Designing a nanobody against the pseudopilin GspG

The surface this nanobody covers on GspG, the major pseudopilin of the type II secretion system in Gammaproteobacteria, has two parts. One is a helical stretch that mixes charged and hydrophobic side chains, and the other is a neighbouring group of loops rich in aromatic and polar residues. All structures and outcomes here come from computer prediction, and no binding has been measured in the laboratory.

Target sequence: LASLVVPNLLGSKEKADRQKAISDIVALENALDMYRLDNGRYPTTEQGLEALIQQPANMADSRNYRTGGYIKRLPKDPWGNDYQYLSPGE

Starting nanobody: EVQLVESGGGQVETGGSLRLSCQASGSAKNIPLNAWFRQRPGKEREFVATITESGFVTTYGSSVKGRFTISRDNAKSTVYLQMNSLKPEDTAVYYCYAYDRESDSWGQGTQVTVSS

Structure prediction before any mutation:
Amino acid sequence: LASLVVPNLLGSKEKADRQKAISDIVALENALDMYRLDNGRYPTTEQGLEALIQQPANMADSRNYRTGGYIKRLPKDPWGNDYQYLSPGE
Amino acid sequence: EVQLVESGGGQVETGGSLRLSCQASGSAKNIPLNAWFRQRPGKEREFVATITESGFVTTYGSSVKGRFTISRDNAKSTVYLQMNSLKPEDTAVYYCYAYDRESDSWGQGTQVTVSS
Repeated sequence: LASLVVPNLLGSKEKADRQKAISDIVALENALDMYRLDNGRYPTTEQGLEALIQQPANMADSRNYRTGGYIKRLPKDPWGNDYQYLSPGE
Repeated sequence: EVQLVESGGGQVETGGSLRLSCQASGSAKNIPLNAWFRQRPGKEREFVATITESGFVTTYGSSVKGRFTISRDNAKSTVYLQMNSLKPEDTAVYYCYAYDRESDSWGQGTQVTVSS
């Protein structure tokens, strides 16, 4: 029932990894929402999460893009993989 | 609070496919992250895939990337794991996971067995 009966540092790492993943995706989705509020749409799948860091070259109207982007860095997940993005606007 | 029920496990030949489902009930709304984990015989539980509430962002463990696809249908409160090109090393108990901003929830697990 409870892993707390037997102390286990591996269990603590797994929980920390899950919590980092949660924190990362909340930050990414907040940044995507702010991008949409400024630019009227989410990035396309081809523009990707990189649109949150640097203005995409193929934007029709770049006046509303936030100086400095929407997130400082694109995180990797706790297991060393890139987060993948599929645009809702496609 | 959130209750998770996995289904779709079973036995399949190497190279085959299975689709796992995870149905959420109870306070299933506003679940920012769902995931699949697995526990292979004699191994610790390991990460397989995650998906956000919106479905826009996913990530996969290195050993399954390109073969497994996580998806969701929010109208049915269901998360799926499509497993293709299955190998014997994919044999494990697969667990559905949900984080609902307050607590972790785990399903009971569903056995997947991949035979040679």

Residues are numbered sequentially along each chain, not by an antibody scheme. Every substitution is in the binder, and each round is compared with the working design, the best one so far. At the start, the binder's CDR2 loop lies between target E29 and the target loop from D77 to P88. CDR1 touches the helix around target I22, while CDR3 and several framework residues gather around target R18.

Q: What does T58L in CDR2 do?

A: It comes out about level in the prediction. Leucine keeps the backbone hydrogen bond to target Q84 and adds side-chain contact with Q84 and L86. The extra packing brings no clear benefit, so the working design keeps threonine.

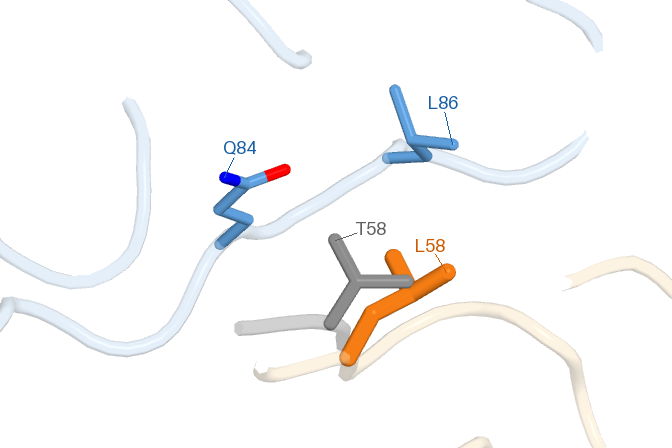
T58L beside target Q84 and L86, with the old side chain gray, the new one orange and target residues blue. These views use one predicted model apiece and draw its polar contacts as dashes; the text counts only contacts that most of the models share.

Q: How does Y99E in CDR3 fare?

A: Predicted binding is essentially unchanged. Tyrosine rests against target I22. Glutamate keeps that contact and adds a salt bridge to target R18 and a hydrogen bond to Q19, but binder W106 loses its contact with R18. Gains and losses may cancel, and Y99 stays.

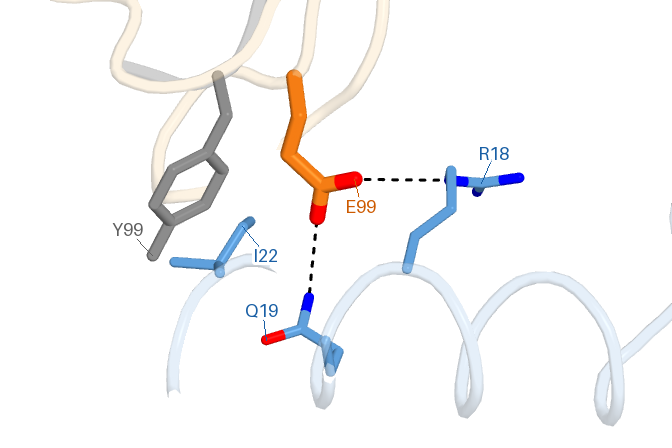
Y99E with target R18, Q19 and I22.

Q: What about Y97T, also in CDR3?

A: It performs about the same in silico. Tyrosine lies against target R18 and hydrogen-bonds to it, whereas the short threonine makes no lasting contact. Binder Y99 now meets R18 and the backbone of binder R101 bonds to target Q19, which may compensate, although binder F37 loses R18 and binder T52 loses its packing against target E29. Y97 is retained.

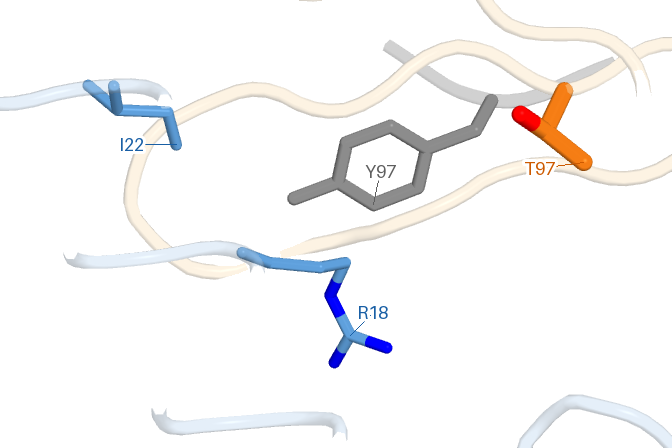
Y97T near target R18 and I22.

Q: What follows from F56H in CDR2?

A: The prediction puts it roughly even with the working design. Like phenylalanine, histidine sits against target Y42, Y85 and P88 and keeps the backbone hydrogen bond to L86. A smaller, more polar ring seems to serve equally well, and the starting sequence remains the working design.

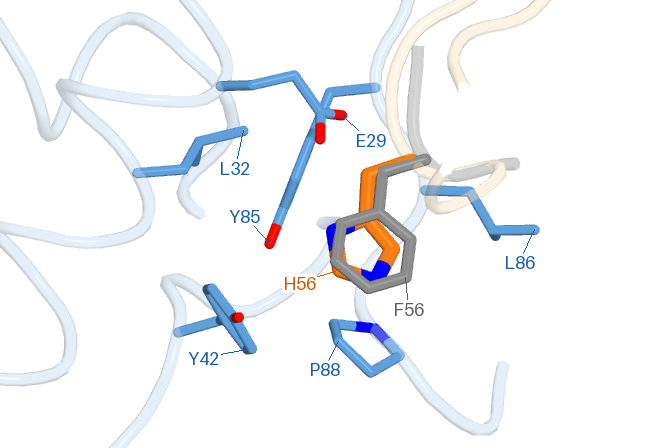
F56H among target Y42, Y85, L86 and P88.

Q: What happens with L33R in CDR1 together with F56Y in CDR2?

A: The pair is a much poorer predicted binder and is dropped. Before the change, L33 covers target A21, I22 and I25, and F56 meets Y42, Y85 and P88. Afterwards the binder cannot be placed reliably, so there are no new contacts to read. A charge on a hydrophobic patch could be costly, but this round cannot separate the two substitutions.

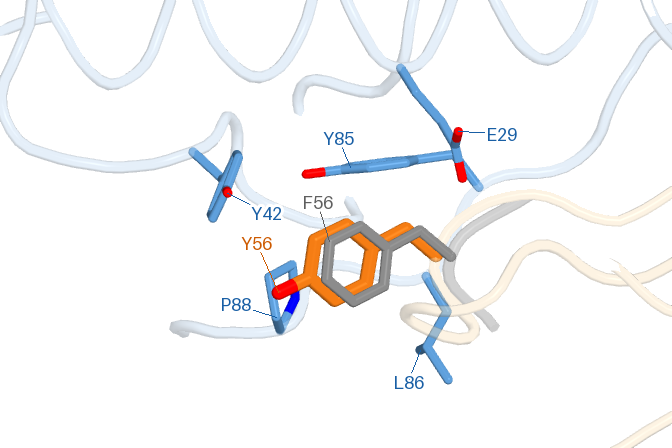
F56Y with target E29, Y42, Y85, L86 and P88.

Q: How does F56R compare?

A: It is a better predicted binder. Arginine preserves the packing against target Y42, Y85 and P88 and the backbone bond to L86, and adds salt bridges to target E29 and D33. Its long stem apparently stands in for the ring while its positive tip reaches the acidic side of the helix. R56 enters the working design.

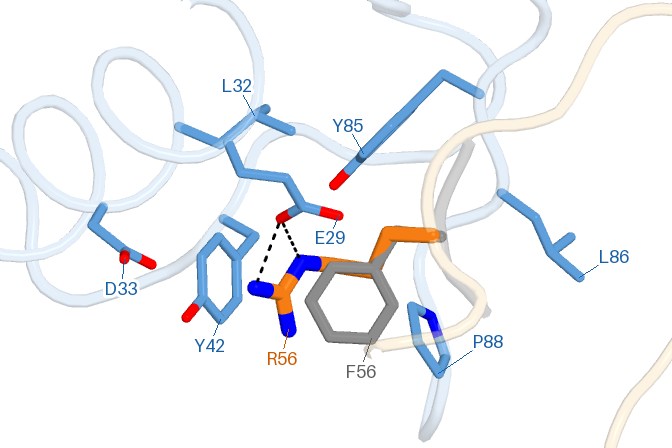
F56R with target E29, D33, Y42, Y85 and P88.

Q: What is the effect of T59S in CDR2?

A: It comes out ahead in the prediction and is carried forward. Serine keeps the hydrogen bond to target D77 and the contact with D77 and Y83, but gives up threonine's bond to the backbone of target D82. The contacts do not explain the gain, though shedding a methyl group may ease a tight fit.

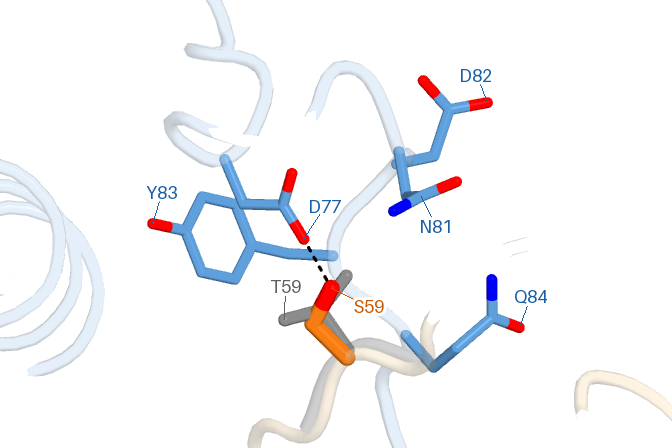
T59S beside target D77, D82 and Y83.

Q: With R56 and S59 in place, what does Y97Q do?

A: It underperforms in silico, so tyrosine stays. The ring lies against target R18, which glutamine only grazes. Binder W106 also loses R18, and binder S62 loses a hydrogen bond that the working design makes to target N81. Thinner cover around R18 may matter, but threonine was tolerated here in the earlier design, so the ring is not always required.

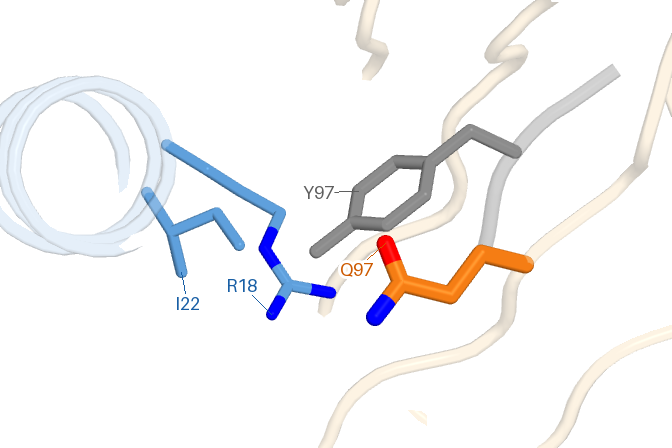
Y97Q near target R18 and I22.

Q: Where does R56W land?

A: It falls behind in the prediction and is set aside. Tryptophan keeps target Y42, P88 and the backbone bond to L86, but loses Y85 and both salt bridges. A larger ring does not appear to replace the pairing with target E29 and D33.

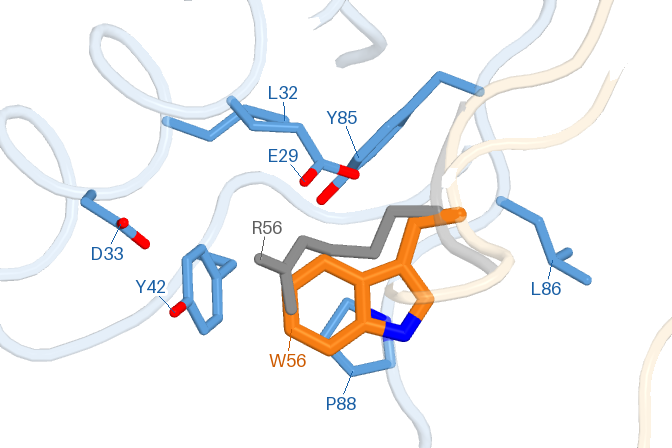
R56W with target E29, D33, Y42, Y85 and P88.

Q: What comes of combining S54L in CDR2 with Y97L in CDR3?

A: The result is a poorer predicted binder, and neither is kept. Leucine at 54 cannot make serine's hydrogen bond to target E29 and finds no stable contact instead, while leucine at 97 scarcely reaches target R18. Binder L33 also loses target I25, and binder S62 its bond to N81. Either substitution, or both, could be responsible.

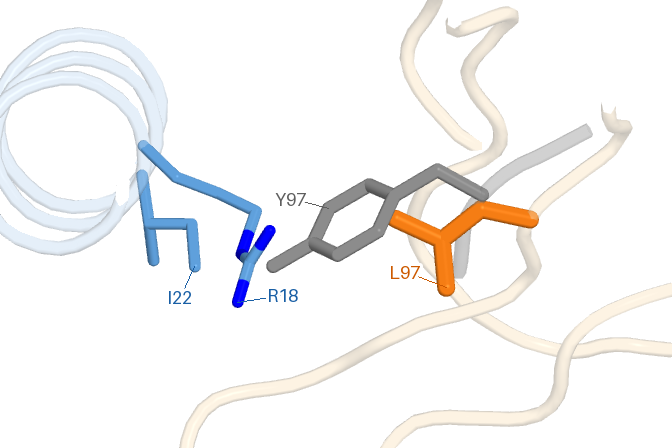
Y97L near target R18 and I22.

Q: How does T52N in CDR2 turn out?

A: It is a comparable predicted binder. Threonine touches target I25 and E29 and hydrogen-bonds to E29, whereas asparagine keeps only I25. The bonds from binder S54 to E29 and from binder S62 to N81 also go. The contacts do not show why these losses cost so little, and the working design is unchanged.

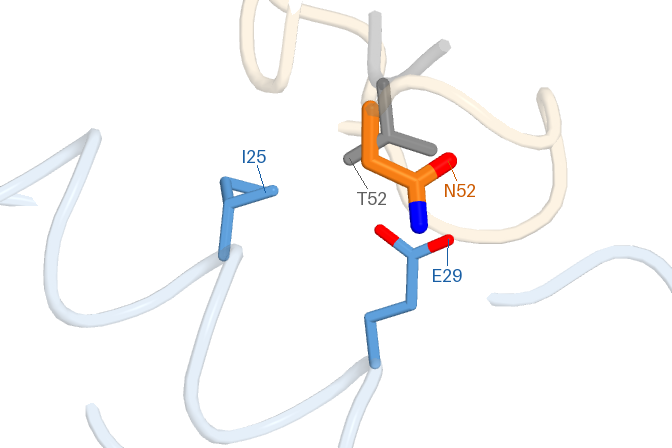
T52N beside target I25 and E29.

Q: What does V57Y in CDR2 bring?

A: It comes out far behind in the prediction and is discarded. Valine rests against target Y83, but with tyrosine no trustworthy arrangement of the complex emerges. The large, rigid ring probably does not fit between the target's helix and loop.

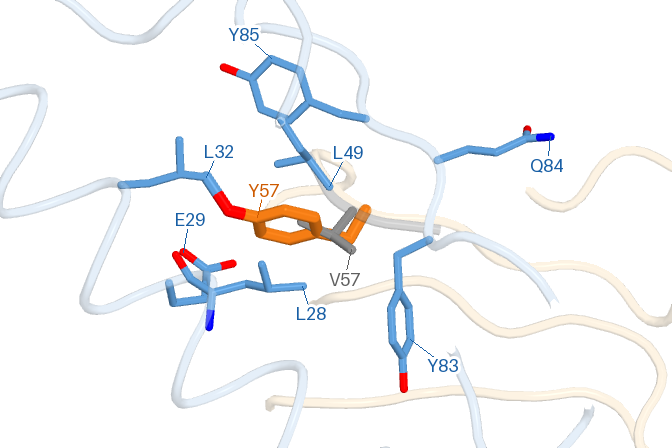
V57Y with target L28, E29, L32 and Y83.

Q: What is the result of T58P?

A: It underperforms by a wide margin in silico, and the binder's position becomes uncertain. Threonine pairs with target Q84 through its backbone, as leucine did. Proline has no backbone NH and restricts the shape of the chain, so it likely disrupts that pairing. T58 stays.

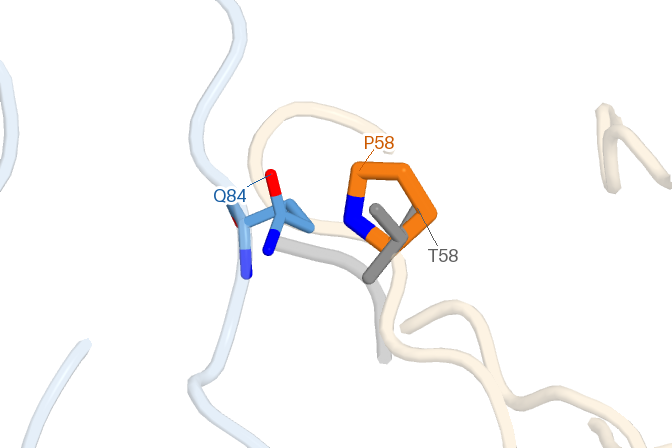
T58P, laid onto the earlier design's pose, beside target Q84.

Q: How does the design respond to S59G?

A: It becomes a far poorer predicted binder, so serine remains. Glycine loses the hydrogen bond and packing with target D77 and only brushes Y83. The serine hydroxyl may anchor this end of CDR2, and glycine may also loosen the backbone.

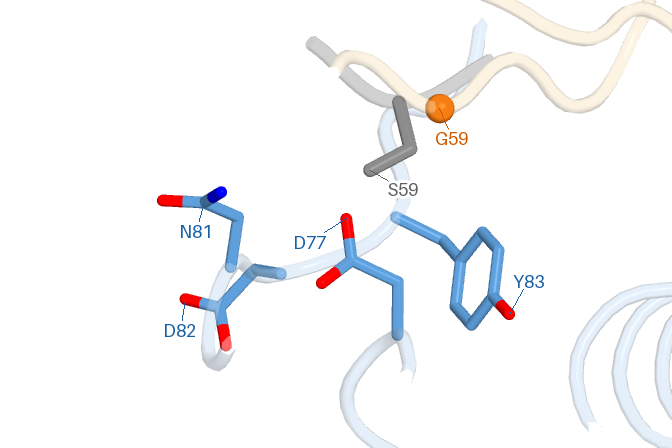
S59G near target D77 and Y83.

Q: And S59N at the same position?

A: This lands far behind in the prediction and is not kept. Like serine, asparagine hydrogen-bonds to target D77 and touches D77 and Y83, so the contacts do not account for the drop. Taken with threonine and glycine, it suggests a site that suits a hydroxyl on the smallest possible side chain.

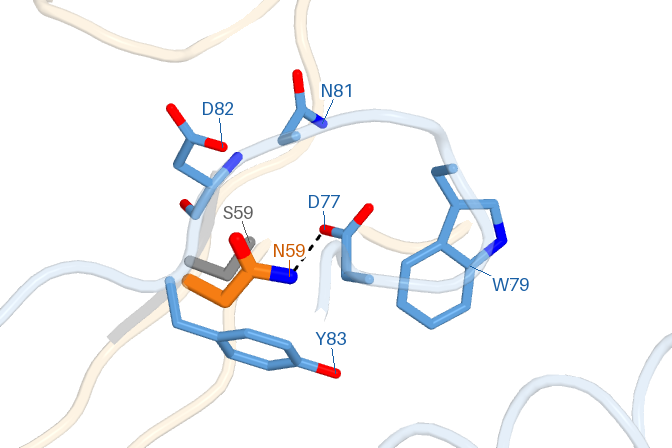
S59N with target D77, W79 and Y83.

Q: What does R56E do?

A: It gives a much poorer predicted binder, with no dependable placement on the target. Glutamate puts a negative charge where arginine pairs with target E29 and D33. Repulsion is the likely cause, since neutral rings at this position still dock. R56 is retained.

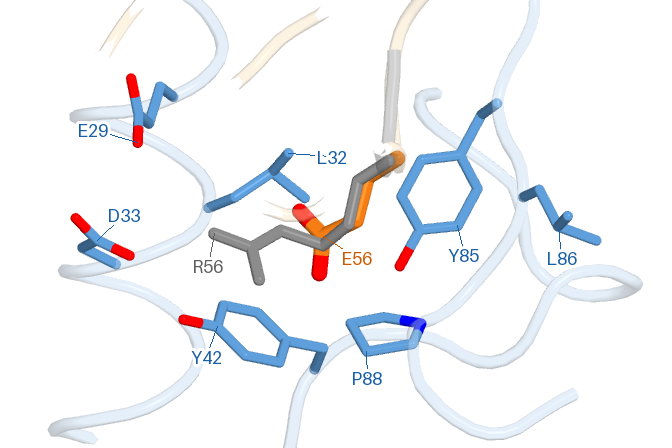
R56E with target E29, D33, Y42 and Y85.

Q: How do T52S and V57I fare together?

A: They outperform the working design by a large margin in silico, and both are adopted. Serine at 52 keeps the hydrogen bond and packing with target E29 but lets go of I25. Isoleucine at 57 keeps target Y83 and also reaches L28, E29 and L32, while the bond from binder S62 to target N81 is lost. One extra carbon may fill a hydrophobic space too small for tyrosine, but neither substitution is tested alone, so the credit belongs to the pair.

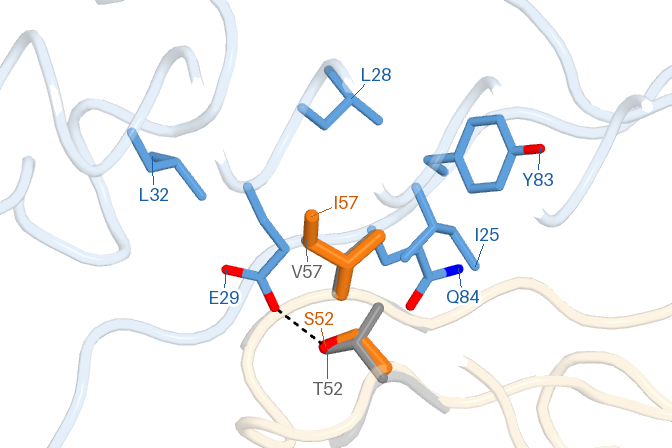
V57I and T52S with target I25, L28, E29, L32 and Y83.

Q: What about T58I in CDR2 with D104E in CDR3?

A: The pair comes out about even in the prediction and is not carried forward. Isoleucine keeps the backbone bond to target Q84 and adds contact with L86, and glutamate keeps aspartate's salt bridge to target R18. Binder S52 loses its packing against target E29. The main interactions survive, which may be why little changes.

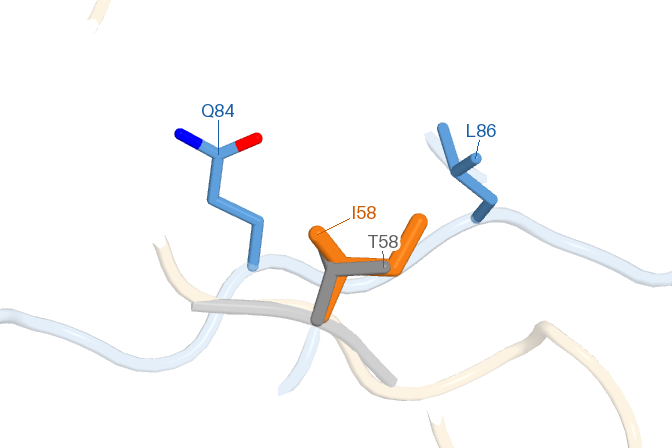
T58I beside target Q84 and L86.

Q: What does L33R do on its own?

A: It is a poorer predicted binder, and leucine stays. Arginine still touches target I22 and I25 but loses A21. Binder S52 loses packing against target E29 and binder W106 against R18, although binder R45 is no longer close to the like charge of R18. The hydrophobic patch seems to suit a compact nonpolar side chain better than a long charged one.

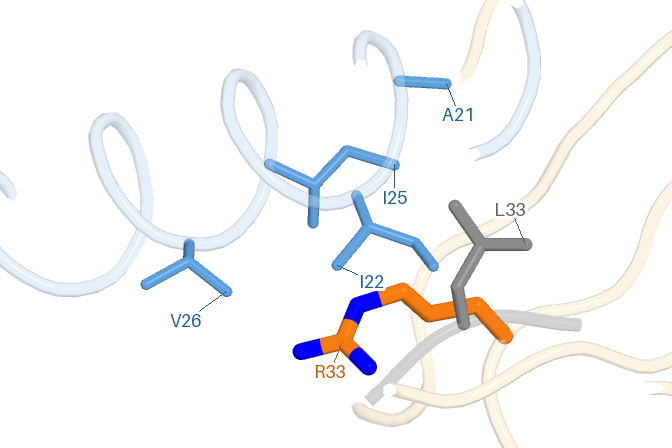
L33R with target A21, I22 and I25.

The best design overall carries T52S, F56R, V57I and T59S, all in CDR2. It is a far better predicted binder than the starting nanobody, and its interface is modelled with confidence.

Final nanobody: EVQLVESGGGQVETGGSLRLSCQASGSAKNIPLNAWFRQRPGKEREFVATISESGRITSYGSSVKGRFTISRDNAKSTVYLQMNSLKPEDTAVYYCYAYDRESDSWGQGTQVTVSS

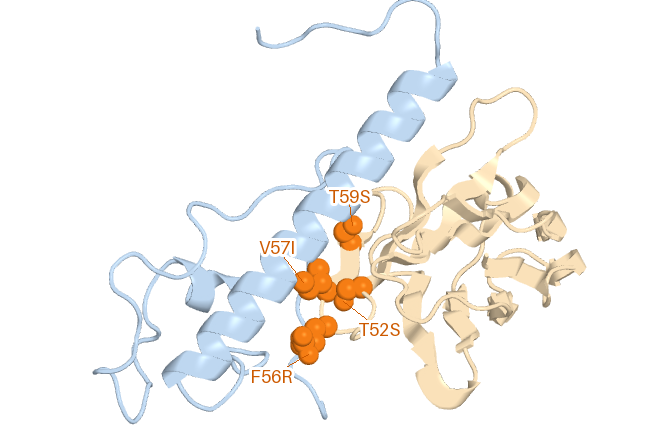
The whole final complex, with the target pale blue, the binder pale orange and the side chains that differ from the start as orange spheres.

Against GspG, the predictions favor a CDR2 that fits closely between helix and loop. Binder position 56 does best with arginine, which packs against target Y42, Y85 and P88 while pairing with E29 and D33. Isoleucine at 57, against target L28, L32 and Y83, is favored in combination with serine at 52, which joins S54 in hydrogen bonding to target E29. Position 58 accepts several side chains as long as its backbone can pair with target Q84, and position 59 prefers serine facing target D77.

Beyond CDR2, the favored design keeps L33 on the helix's hydrophobic patch and surrounds target R18 with binder F37, Y97, W106 and the acidic D104. Its framework adds F47 against target W79 and R45 paired with target E14. The predictions argue against an acid or tryptophan at 56, tyrosine at 57, proline at 58, glycine or asparagine at 59, arginine at 33 and glutamine at 97.